Editing a minibinder against UPF0246 protein H9754_06605

The target is UPF0246 protein H9754_06605, from Anaerostipes.

Target sequence: MIGIISPAMNMRMGKTPDIRLSRPVMMEKAERIYEELKKLQPWEIQSLMKTNEKIALQAFLDFQDWKKEGGTAAVFAYDGLVFKNVDAGHMTPEELEYLNRHVRILSGLYGVLRPLDEIRPYRLEMASPIKIDGQNLYRFWGDSLAGEIFTPGEPVINLASEEYAKAVRKYADPFDRWIDIEFLTMRNGKLKTIVAWAKMARGQMIRFIAQRRPEDPEELKAFEFHGYEYEEALSAENKFVFISR

Starting binder, the first reference: DDDSYIMAMLFAIRDVSKSLSDDDIDELFRLFDEVDDGIADEERAEEVIERHASRLDPSEKEELERRMAEVEQ

Modelled complex:
Amino acid sequence: MIGIISPAMNMRMGKTPDIRLSRPVMMEKAERIYEELKKLQPWEIQSLMKTNEKIALQAFLDFQDWKKEGGTAAVFAYDGLVFKNVDAGHMTPEELEYLNRHVRILSGLYGVLRPLDEIRPYRLEMASPIKIDGQNLYRFWGDSLAGEIFTPGEPVINLASEEYAKAVRKYADPFDRWIDIEFLTMRNGKLKTIVAWAKMARGQMIRFIAQRRPEDPEELKAFEFHGYEYEEALSAENKFVFISR
Amino acid sequence: DDDSYIMAMLFAIRDVSKSLSDDDIDELFRLFDEVDDGIADEERAEEVIERHASRLDPSEKEELERRMAEVEQ
Repeated sequence: MIGIISPAMNMRMGKTPDIRLSRPVMMEKAERIYEELKKLQPWEIQSLMKTNEKIALQAFLDFQDWKKEGGTAAVFAYDGLVFKNVDAGHMTPEELEYLNRHVRILSGLYGVLRPLDEIRPYRLEMASPIKIDGQNLYRFWGDSLAGEIFTPGEPVINLASEEYAKAVRKYADPFDRWIDIEFLTMRNGKLKTIVAWAKMARGQMIRFIAQRRPEDPEELKAFEFHGYEYEEALSAENKFVFISR
Repeated sequence: DDDSYIMAMLFAIRDVSKSLSDDDIDELFRLFDEVDDGIADEERAEEVIERHASRLDPSEKEELERRMAEVEQ
């Protein structure tokens, strides 16, 4: 099985464990996107990324210093709730190598990343209205993300947000097995997503995958986290729903 | 680390509070996520967290402190 997750907007560069690292495989397209990003002034980044002046200035500096080589392994570099809950710093080398084979990180800049691909700091959402050769990022990436993710005989476990997942799901063919993982909460008779809880649960499920090393997606139904439990009545063969109060 | 402590604290607040509505709790987690995503300002988020924390009654604050002492150990 192949788990997919979203990137984080905040990043922390630092040391990676003494383990073999790799380079992102879609650097040609990444460099083309970077050429447009480096043209942006801080106030343009603030508007485009819908963020504050301090964060926009840091993103500007990151774009000016960006290099195609080196950096920090992606699973350590991303500093968001998903990645904090993956907690790669407390994984064994065997767990990290398993993740590197079985998890892919989606990125508006890098395309598809392995956990141990070295990356540089950046800020870019897939849904950002930036144009690359007259195209939004979804059209620019096209079917190339799906081409890196769908592997014969390997179900895809979707732990990414819809913003990122739709860039891959759109190009699934009839033989591609895709399982959506949903983390929902009952509020006043309605099911809703509390985004922070869902992100934490997604990261914890990645950690569960590294530890359990499941051969069958059915094993994911045993996952529990802060009240989230598998709910058979709301689930289907291609959608596993976990409910928390 | 500081983020792990904050996450544990937010879940503890959710679990002990009867004084805060579901909307108040959801706002705390949303702000934490938005600061973590670099969308929200840390100072503004701290002000909102402090405002909601001041609304906990004394027994809720005492229970929260007890749970956070366990996390620190």

All structures and outcomes here are computed predictions, with nothing measured in a lab.

Problem: On binder helix 1, a variant changes Phe11 to Leu and Arg14 to Lys. Phe11 nestles among the target's Trp197, Met200, Phe225 and His226, while Arg14 lies against that tryptophan and hydrogen-bonds to the histidine's backbone. What verdict describes the predicted effect on binding?

Solution: Decline. It is large, and no reliable bound pose emerges. Leucine probably covers less of the patch than a ring does, and lysine may miss the hydrogen bond, but their effects cannot be separated.

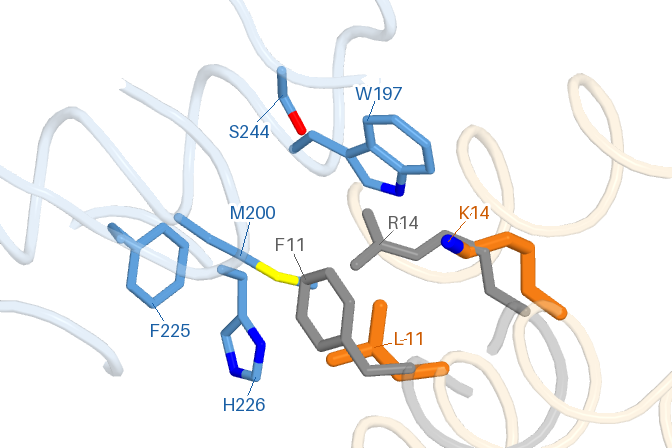
Phe11 to Leu and Arg14 to Lys on the reference pose, with old side chains gray, new ones orange, and target residues including Trp197, Phe225 and His226 blue. Here and below, any dashes link polar atoms that lie close in one sampled model; the description keeps to bonds found in a majority of the models.

Problem: Binder Phe29, on helix 2, rests against the target's Ala196, Trp197 and Met200, while binder loop residue Asp41 has no lasting contact. Could Phe29 to Ile with Asp41 to Tyr give a tighter predicted hold?

Solution: No, a far looser one, with the binder's placement uncertain. The likelier cause is position 29, where a short, branched side chain replaces a broad ring.

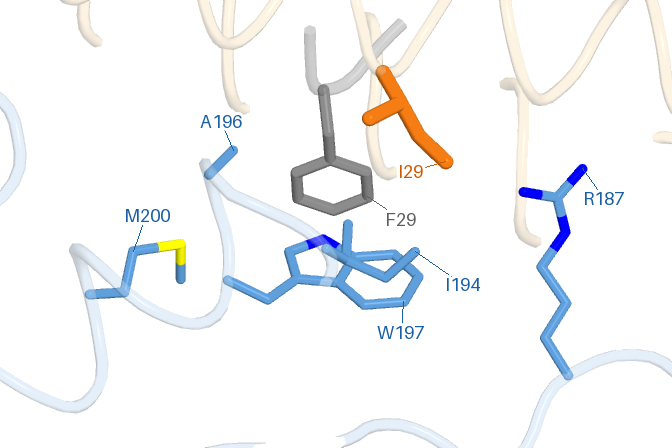
Phe29 to Ile, near target Ala196, Trp197 and Met200.

Problem: Binder Asp37, on helix 2, has a salt bridge to target Lys199 and a backbone hydrogen bond to target Arg123. Ile39, in the following loop, grazes target Asn52 and Ile55. Do Asp37 to Trp and Ile39 to Thr bring stronger predicted binding than the reference's?

Solution: No, predicted binding weakens. Trp37 keeps the backbone bond and meets target Met9 and Glu125, while Thr39 brushes target Lys50. The new packing may not repay the loss of a polar partner for Lys199.

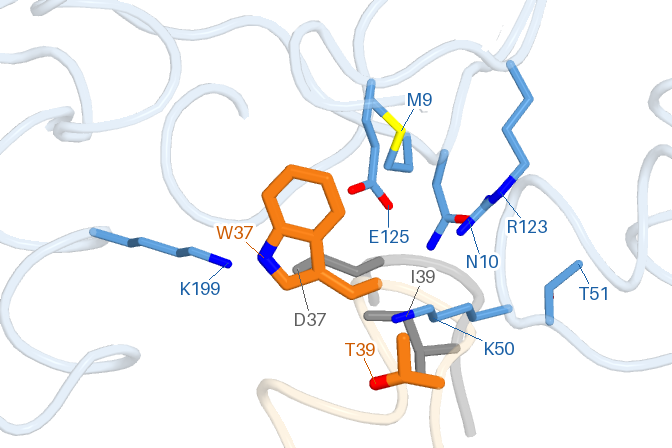
Asp37 to Trp and Ile39 to Thr, near target Met9, Lys50, Arg123, Glu125 and Lys199.

Problem: Phe11 to Leu and Phe29 to Ala replace two binder rings that both touch target Trp197 and Met200. What is the expected consequence for binding?

Solution: Decline. The drop is steep and leaves no dependable pose. Smaller side chains presumably leave this hydrophobic surface poorly covered.

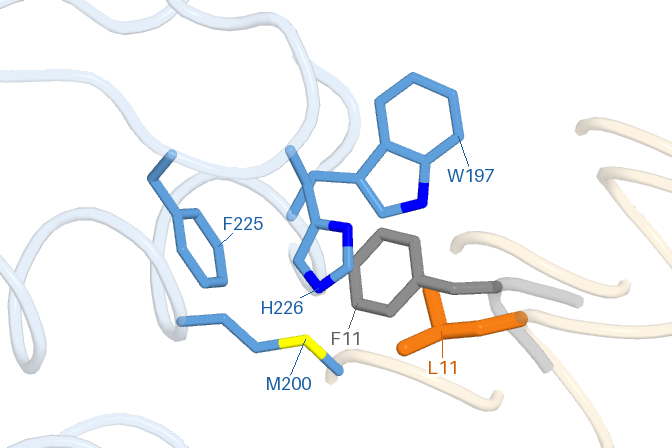
Phe11 to Leu on the reference pose, with target Trp197, Met200, Phe225 and His226.

Problem: On binder helix 1, Asp3 pairs with target Lys84 close to the like-charged target Asp79, and Phe11 sits against target Trp197 and its neighbours. Could Asp3 to Glu with Phe11 to Asn tighten the modelled hold?

Solution: No, it loosens greatly, and the new contacts cannot be trusted. Glutamate preserves the charge, so suspicion falls mainly on placing a small, polar asparagine in a largely nonpolar site.

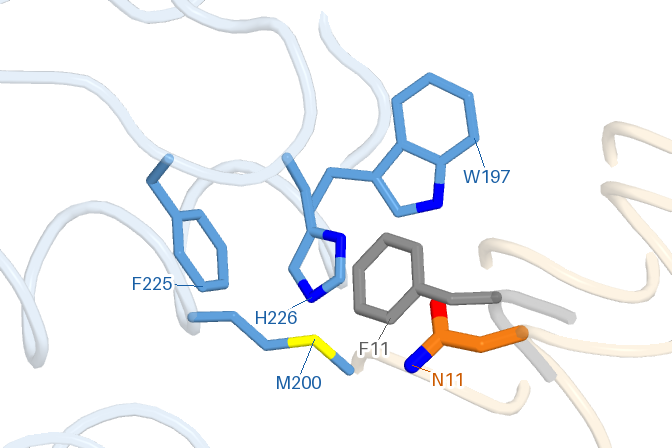
Phe11 to Asn on the reference pose, with target Trp197, Met200, Phe225 and His226.

Problem: Met7, on binder helix 1, touches target Lys84 and Met200. Asp26, on binder helix 2, forms salt bridges with target Arg187 and Lys192 and leans on target Ile194. Do Met7 to Pro and Asp26 to Ser strengthen predicted binding?

Solution: No, it weakens sharply, without a convincing pose. Proline tends to break helices and serine cannot form salt bridges, so either edit could be responsible.

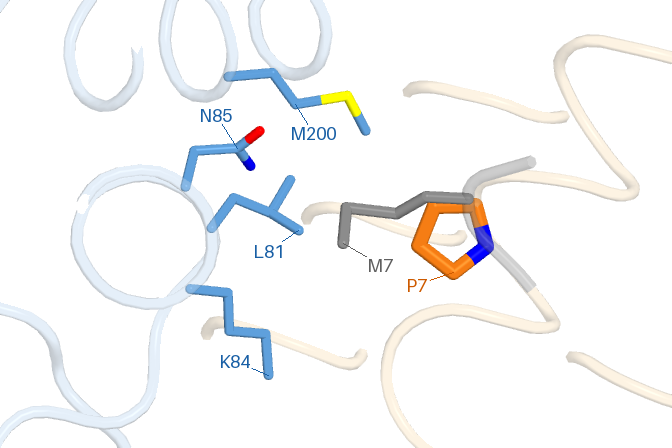
Met7 to Pro on the reference pose, near target Leu81, Lys84 and Met200.

Problem: Asp33, on binder helix 2, touches target Leu81 and Ala196 and pairs with target Lys199, while the binder's Ile39 only skims the surface. Which word sums up the predicted effect of Asp33 to Tyr with Ile39 to Trp?

Solution: Decline. It is severe, and the binding arrangement is unresolved. Tyrosine removes a charge beside the lysine, and either bulky ring might crowd the interface.

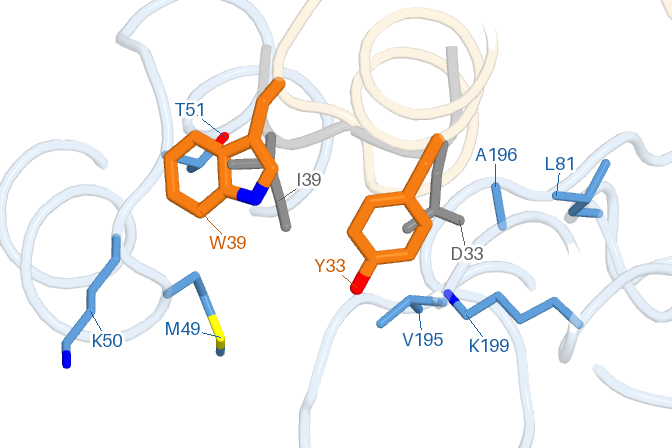
Asp33 to Tyr and Ile39 to Trp, near target Lys50, Leu81, Ala196 and Lys199.

Problem: Asp36, on binder helix 2, fits against target Gly80 and Leu81, hydrogen-bonds to the latter's backbone and pairs with target Lys84. Its own backbone bonds to target Asn10, and its neighbour Asp37 pairs with target Lys199. Could Asp36 to Ile with Asp37 to His tighten the predicted hold?

Solution: No, the hold is much looser, and no pose is trustworthy. Isoleucine cannot reproduce the polar side-chain bonds of Asp36, a plausible cause, though the histidine may contribute.

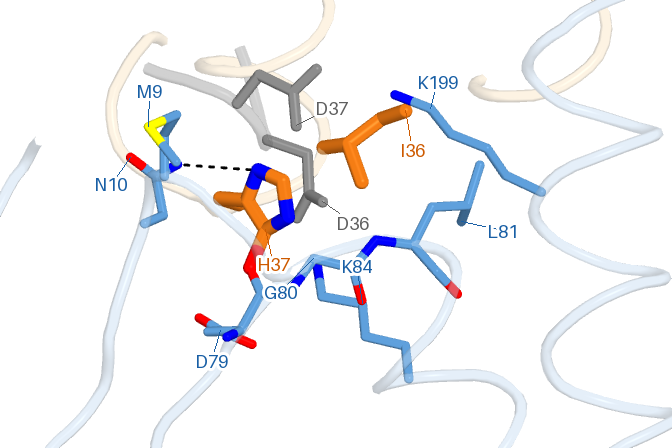
Asp36 to Ile and Asp37 to His, near target Asn10, Gly80, Leu81, Lys84 and Lys199.

Problem: On binder helix 2, Asp22 forms a salt bridge with target Arg187, and Phe29 covers target Ala196, Trp197 and Met200. Do Asp22 to Gln and Phe29 to Tyr bring stronger computed binding?

Solution: No, it is far weaker, with no clear placement. Tyrosine's hydroxyl may be hard to accommodate in a snug nonpolar site, although this variant does not isolate it.

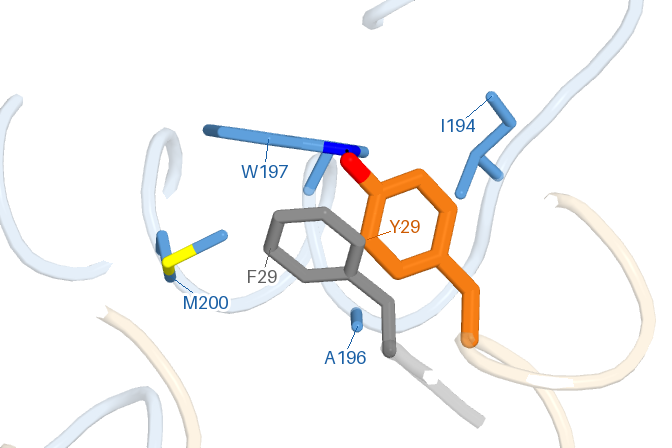
Phe29 to Tyr, near target Ile194, Ala196, Trp197 and Met200.

Problem: Asp22 to Trp and Asp37 to Leu replace binder residues that pair with target Arg187 and Lys199, respectively. What verdict describes the predicted change in binding?

Solution: Decline. The loss is large and no credible pose remains. Two hydrophobic replacements may leave these positive target residues short of polar partners.

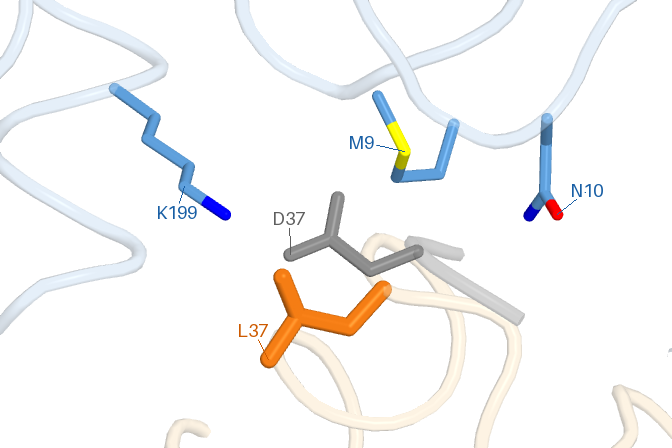
Asp37 to Leu, near target Met9, Asn10 and Lys199.

Problem: Binder Arg14 engages target Trp197 and His226, and binder Asp37 engages target Arg123 and Lys199. Could Arg14 to Ile with Asp37 to Asn give a tighter modelled hold?

Solution: No, a looser one. Ile14 still touches Trp197 but lacks the His226 bond, and Asn37 keeps only the backbone bond to Arg123. Some packing appears elsewhere, while binder Asp3 parts from target Lys84. The lost polar links probably outweigh the gains, but neither edit can be blamed alone.

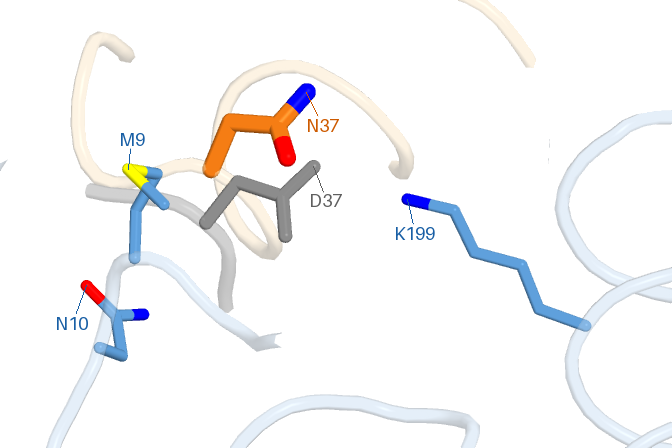
Asp37 to Asn, near target Met9, Asn10 and Lys199.

Problem: The binder's Phe11 and Phe29 share target Trp197 and Met200. Do Phe11 to Met and Phe29 to Leu bring stronger predicted binding than the reference's?

Solution: No, it falls a long way, and the pose is uncertain. Both replacements are sizeable and hydrophobic, which suggests that ring shape matters at one or both positions.

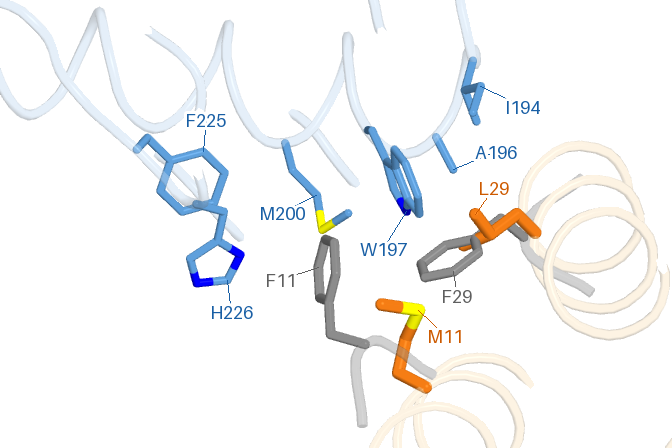
Phe29 to Leu and Phe11 to Met, near target Ala196, Trp197, Met200 and Phe225.

Problem: Binder Arg14 lies along target Trp197 and bonds to target His226, while binder loop residue Ala40 has no regular partner. How is binding expected to respond to Arg14 to Thr with Ala40 to Thr?

Solution: Decline. Thr14 makes no lasting contact, and Thr40 only grazes target Asn52. Binder helix 2 gains some packing, but binder Asp3 again loses target Lys84. Every variant lacking Arg14 has fared worse, hinting that its reach and hydrogen bond matter.

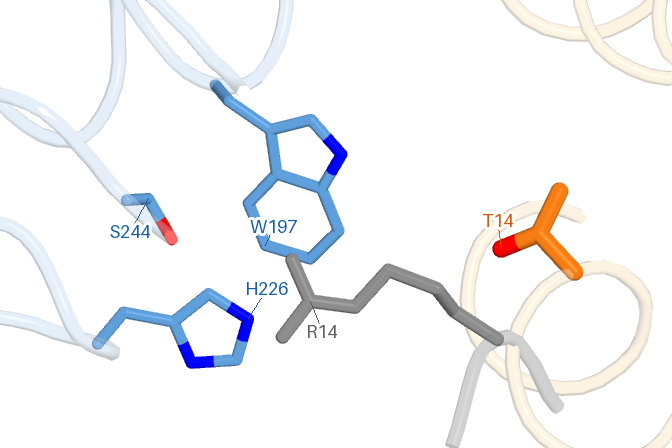
Arg14 to Thr, near target Trp197, His226 and Ser244.

Problem: Binder Asp22 pairs with target Arg187, and binder Ile39 lightly touches target Asn52 and Ile55. Could Asp22 to Tyr with Ile39 to Lys tighten the predicted hold?

Solution: Yes, a tighter hold is predicted, and this variant becomes the reference. Tyr22 gives up the salt bridge but still lies against Arg187, while Lys39 forms a new one with target Glu125. Turning a marginal loop contact into a charge pair may explain the gain, though the tyrosine could share the credit.

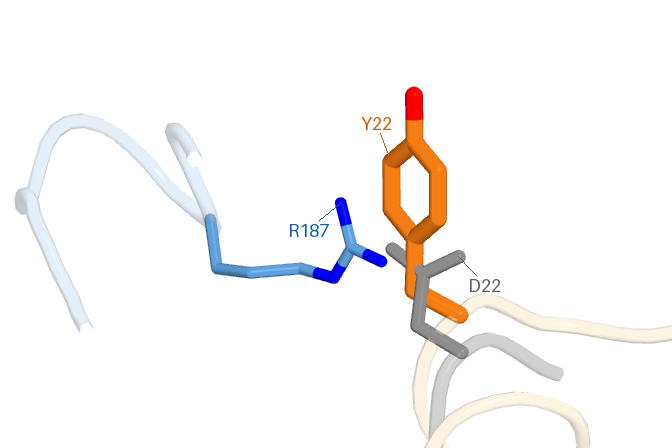
Asp22 to Tyr, beside target Arg187.

Problem: Ser4, on binder helix 1, has no steady partner, and Phe32, on binder helix 2, touches target Leu81 and Met200. What verdict captures the predicted binding effect of Ser4 to Arg with Phe32 to Leu?

Solution: Improvement. Both edits join the reference. Arg4 forms a salt bridge with target Asp87 and a hydrogen bond with target His90. Leu32 retains the Leu81 contact, and binder Asp33 loses its packing against target Lys199 while staying paired with it. The long arginine plausibly helps by extending the interface, but the leucine's share is unknown.

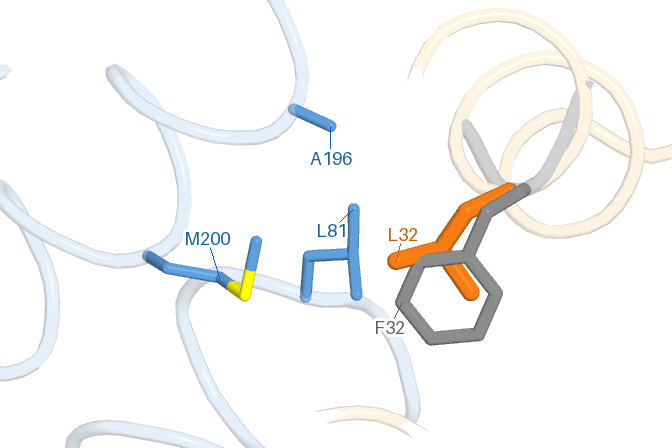
Phe32 to Leu, near target Leu81, Ala196 and Met200.

Problem: Binder Asp37 still pairs with target Lys199 and bonds through its backbone to target Arg123. Glu62, on binder helix 4, has no consistent target contact. Do Asp37 to Asn and Glu62 to Ala strengthen computed binding?

Solution: Yes, stronger binding is predicted, and both edits carry forward. Asn37 exchanges the old links for a hydrogen bond to Lys199, while Ala62 stays off the interface. That bond was absent when Asn37 accompanied Arg14 to Ile, so a neutral partner may suffice if it engages the lysine. The contacts do not clearly explain the gain.

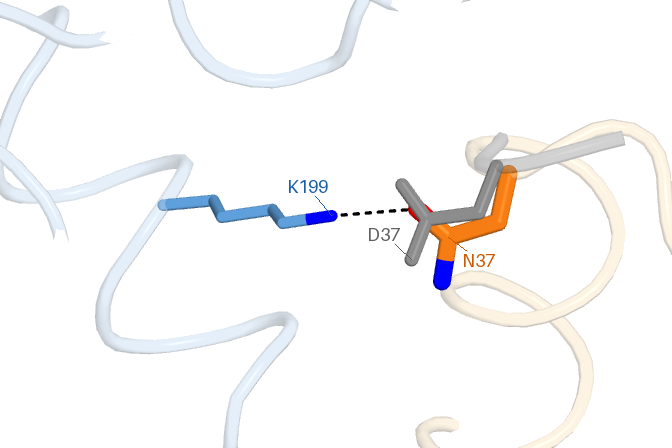
Asp37 to Asn, beside target Lys199.

Problem: Neither Ala53, on binder helix 3, nor Val71, on binder helix 4, keeps contact with the target. Could Ala53 to Val with Val71 to Ala give a tighter predicted hold?

Solution: No, the hold stays similar and the reference is kept. Neither new residue engages the target, which probably explains why little changes.

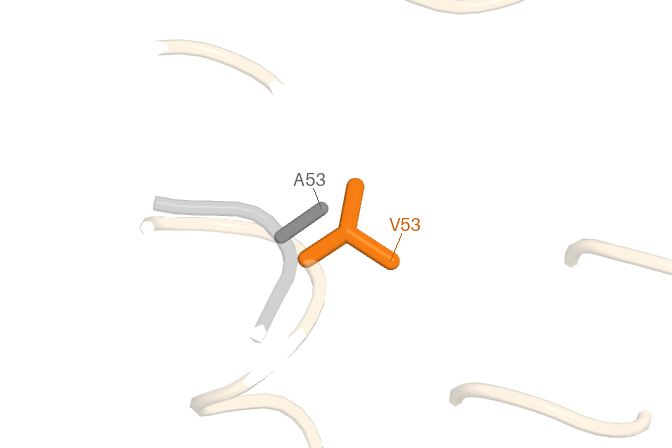
Ala53 to Val, with no target residue near enough to draw.

The best design carries Ser4 to Arg, Asp22 to Tyr, Phe32 to Leu, Asp37 to Asn, Ile39 to Lys and Glu62 to Ala. Its interface is confidently modelled, and its predicted binding is far better than the starting binder's.

Final sequence: DDDRYIMAMLFAIRDVSKSLSYDDIDELFRLLDEVDNGKADEERAEEVIERHASRLDPSEKAELERRMAEVEQ

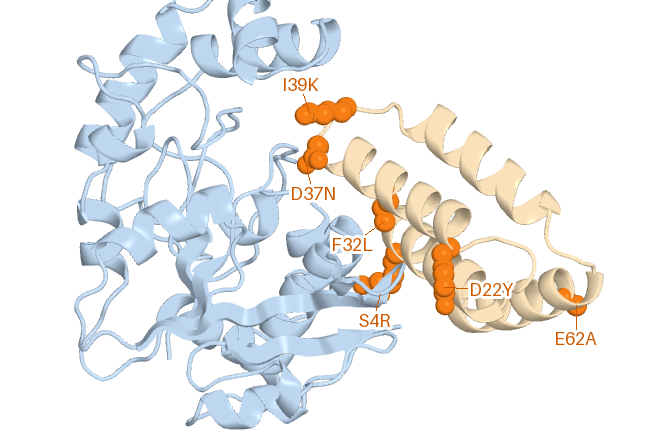
The final complex, with the target pale blue, the binder pale orange and the side chains that differ from the start as orange spheres.

The predictions favor a binder with phenylalanines at 11 and 29 covering target Trp197 and Met200, flanked by Arg14 reaching the backbone of target His226. Binder Met7 and Leu32 add hydrophobic contact with target Leu81 and Met200 in the final model, so position 32 does not seem to need a ring.

Around this core, they favor complementary polar groups: binder Asp26 for target Arg187 and Lys192, and binder Asp33, Asp36 and Asn37 for target Lys199, with Asp36 also bonding to the backbone of target Leu81. Binder Arg4 suits target Asp87 and His90, and binder Tyr22 can lie against target Arg187. Binder Lys39 is less certain, since its bridge to target Glu125 is not among the final contacts.

Because the edits come in pairs, advice on any one position is an inference. With that caution, the predictions argue against replacing Phe11, Phe29 or Arg14 even with similar side chains, putting proline in helix 1, or removing the negative charges at binder positions 26, 33 and 36.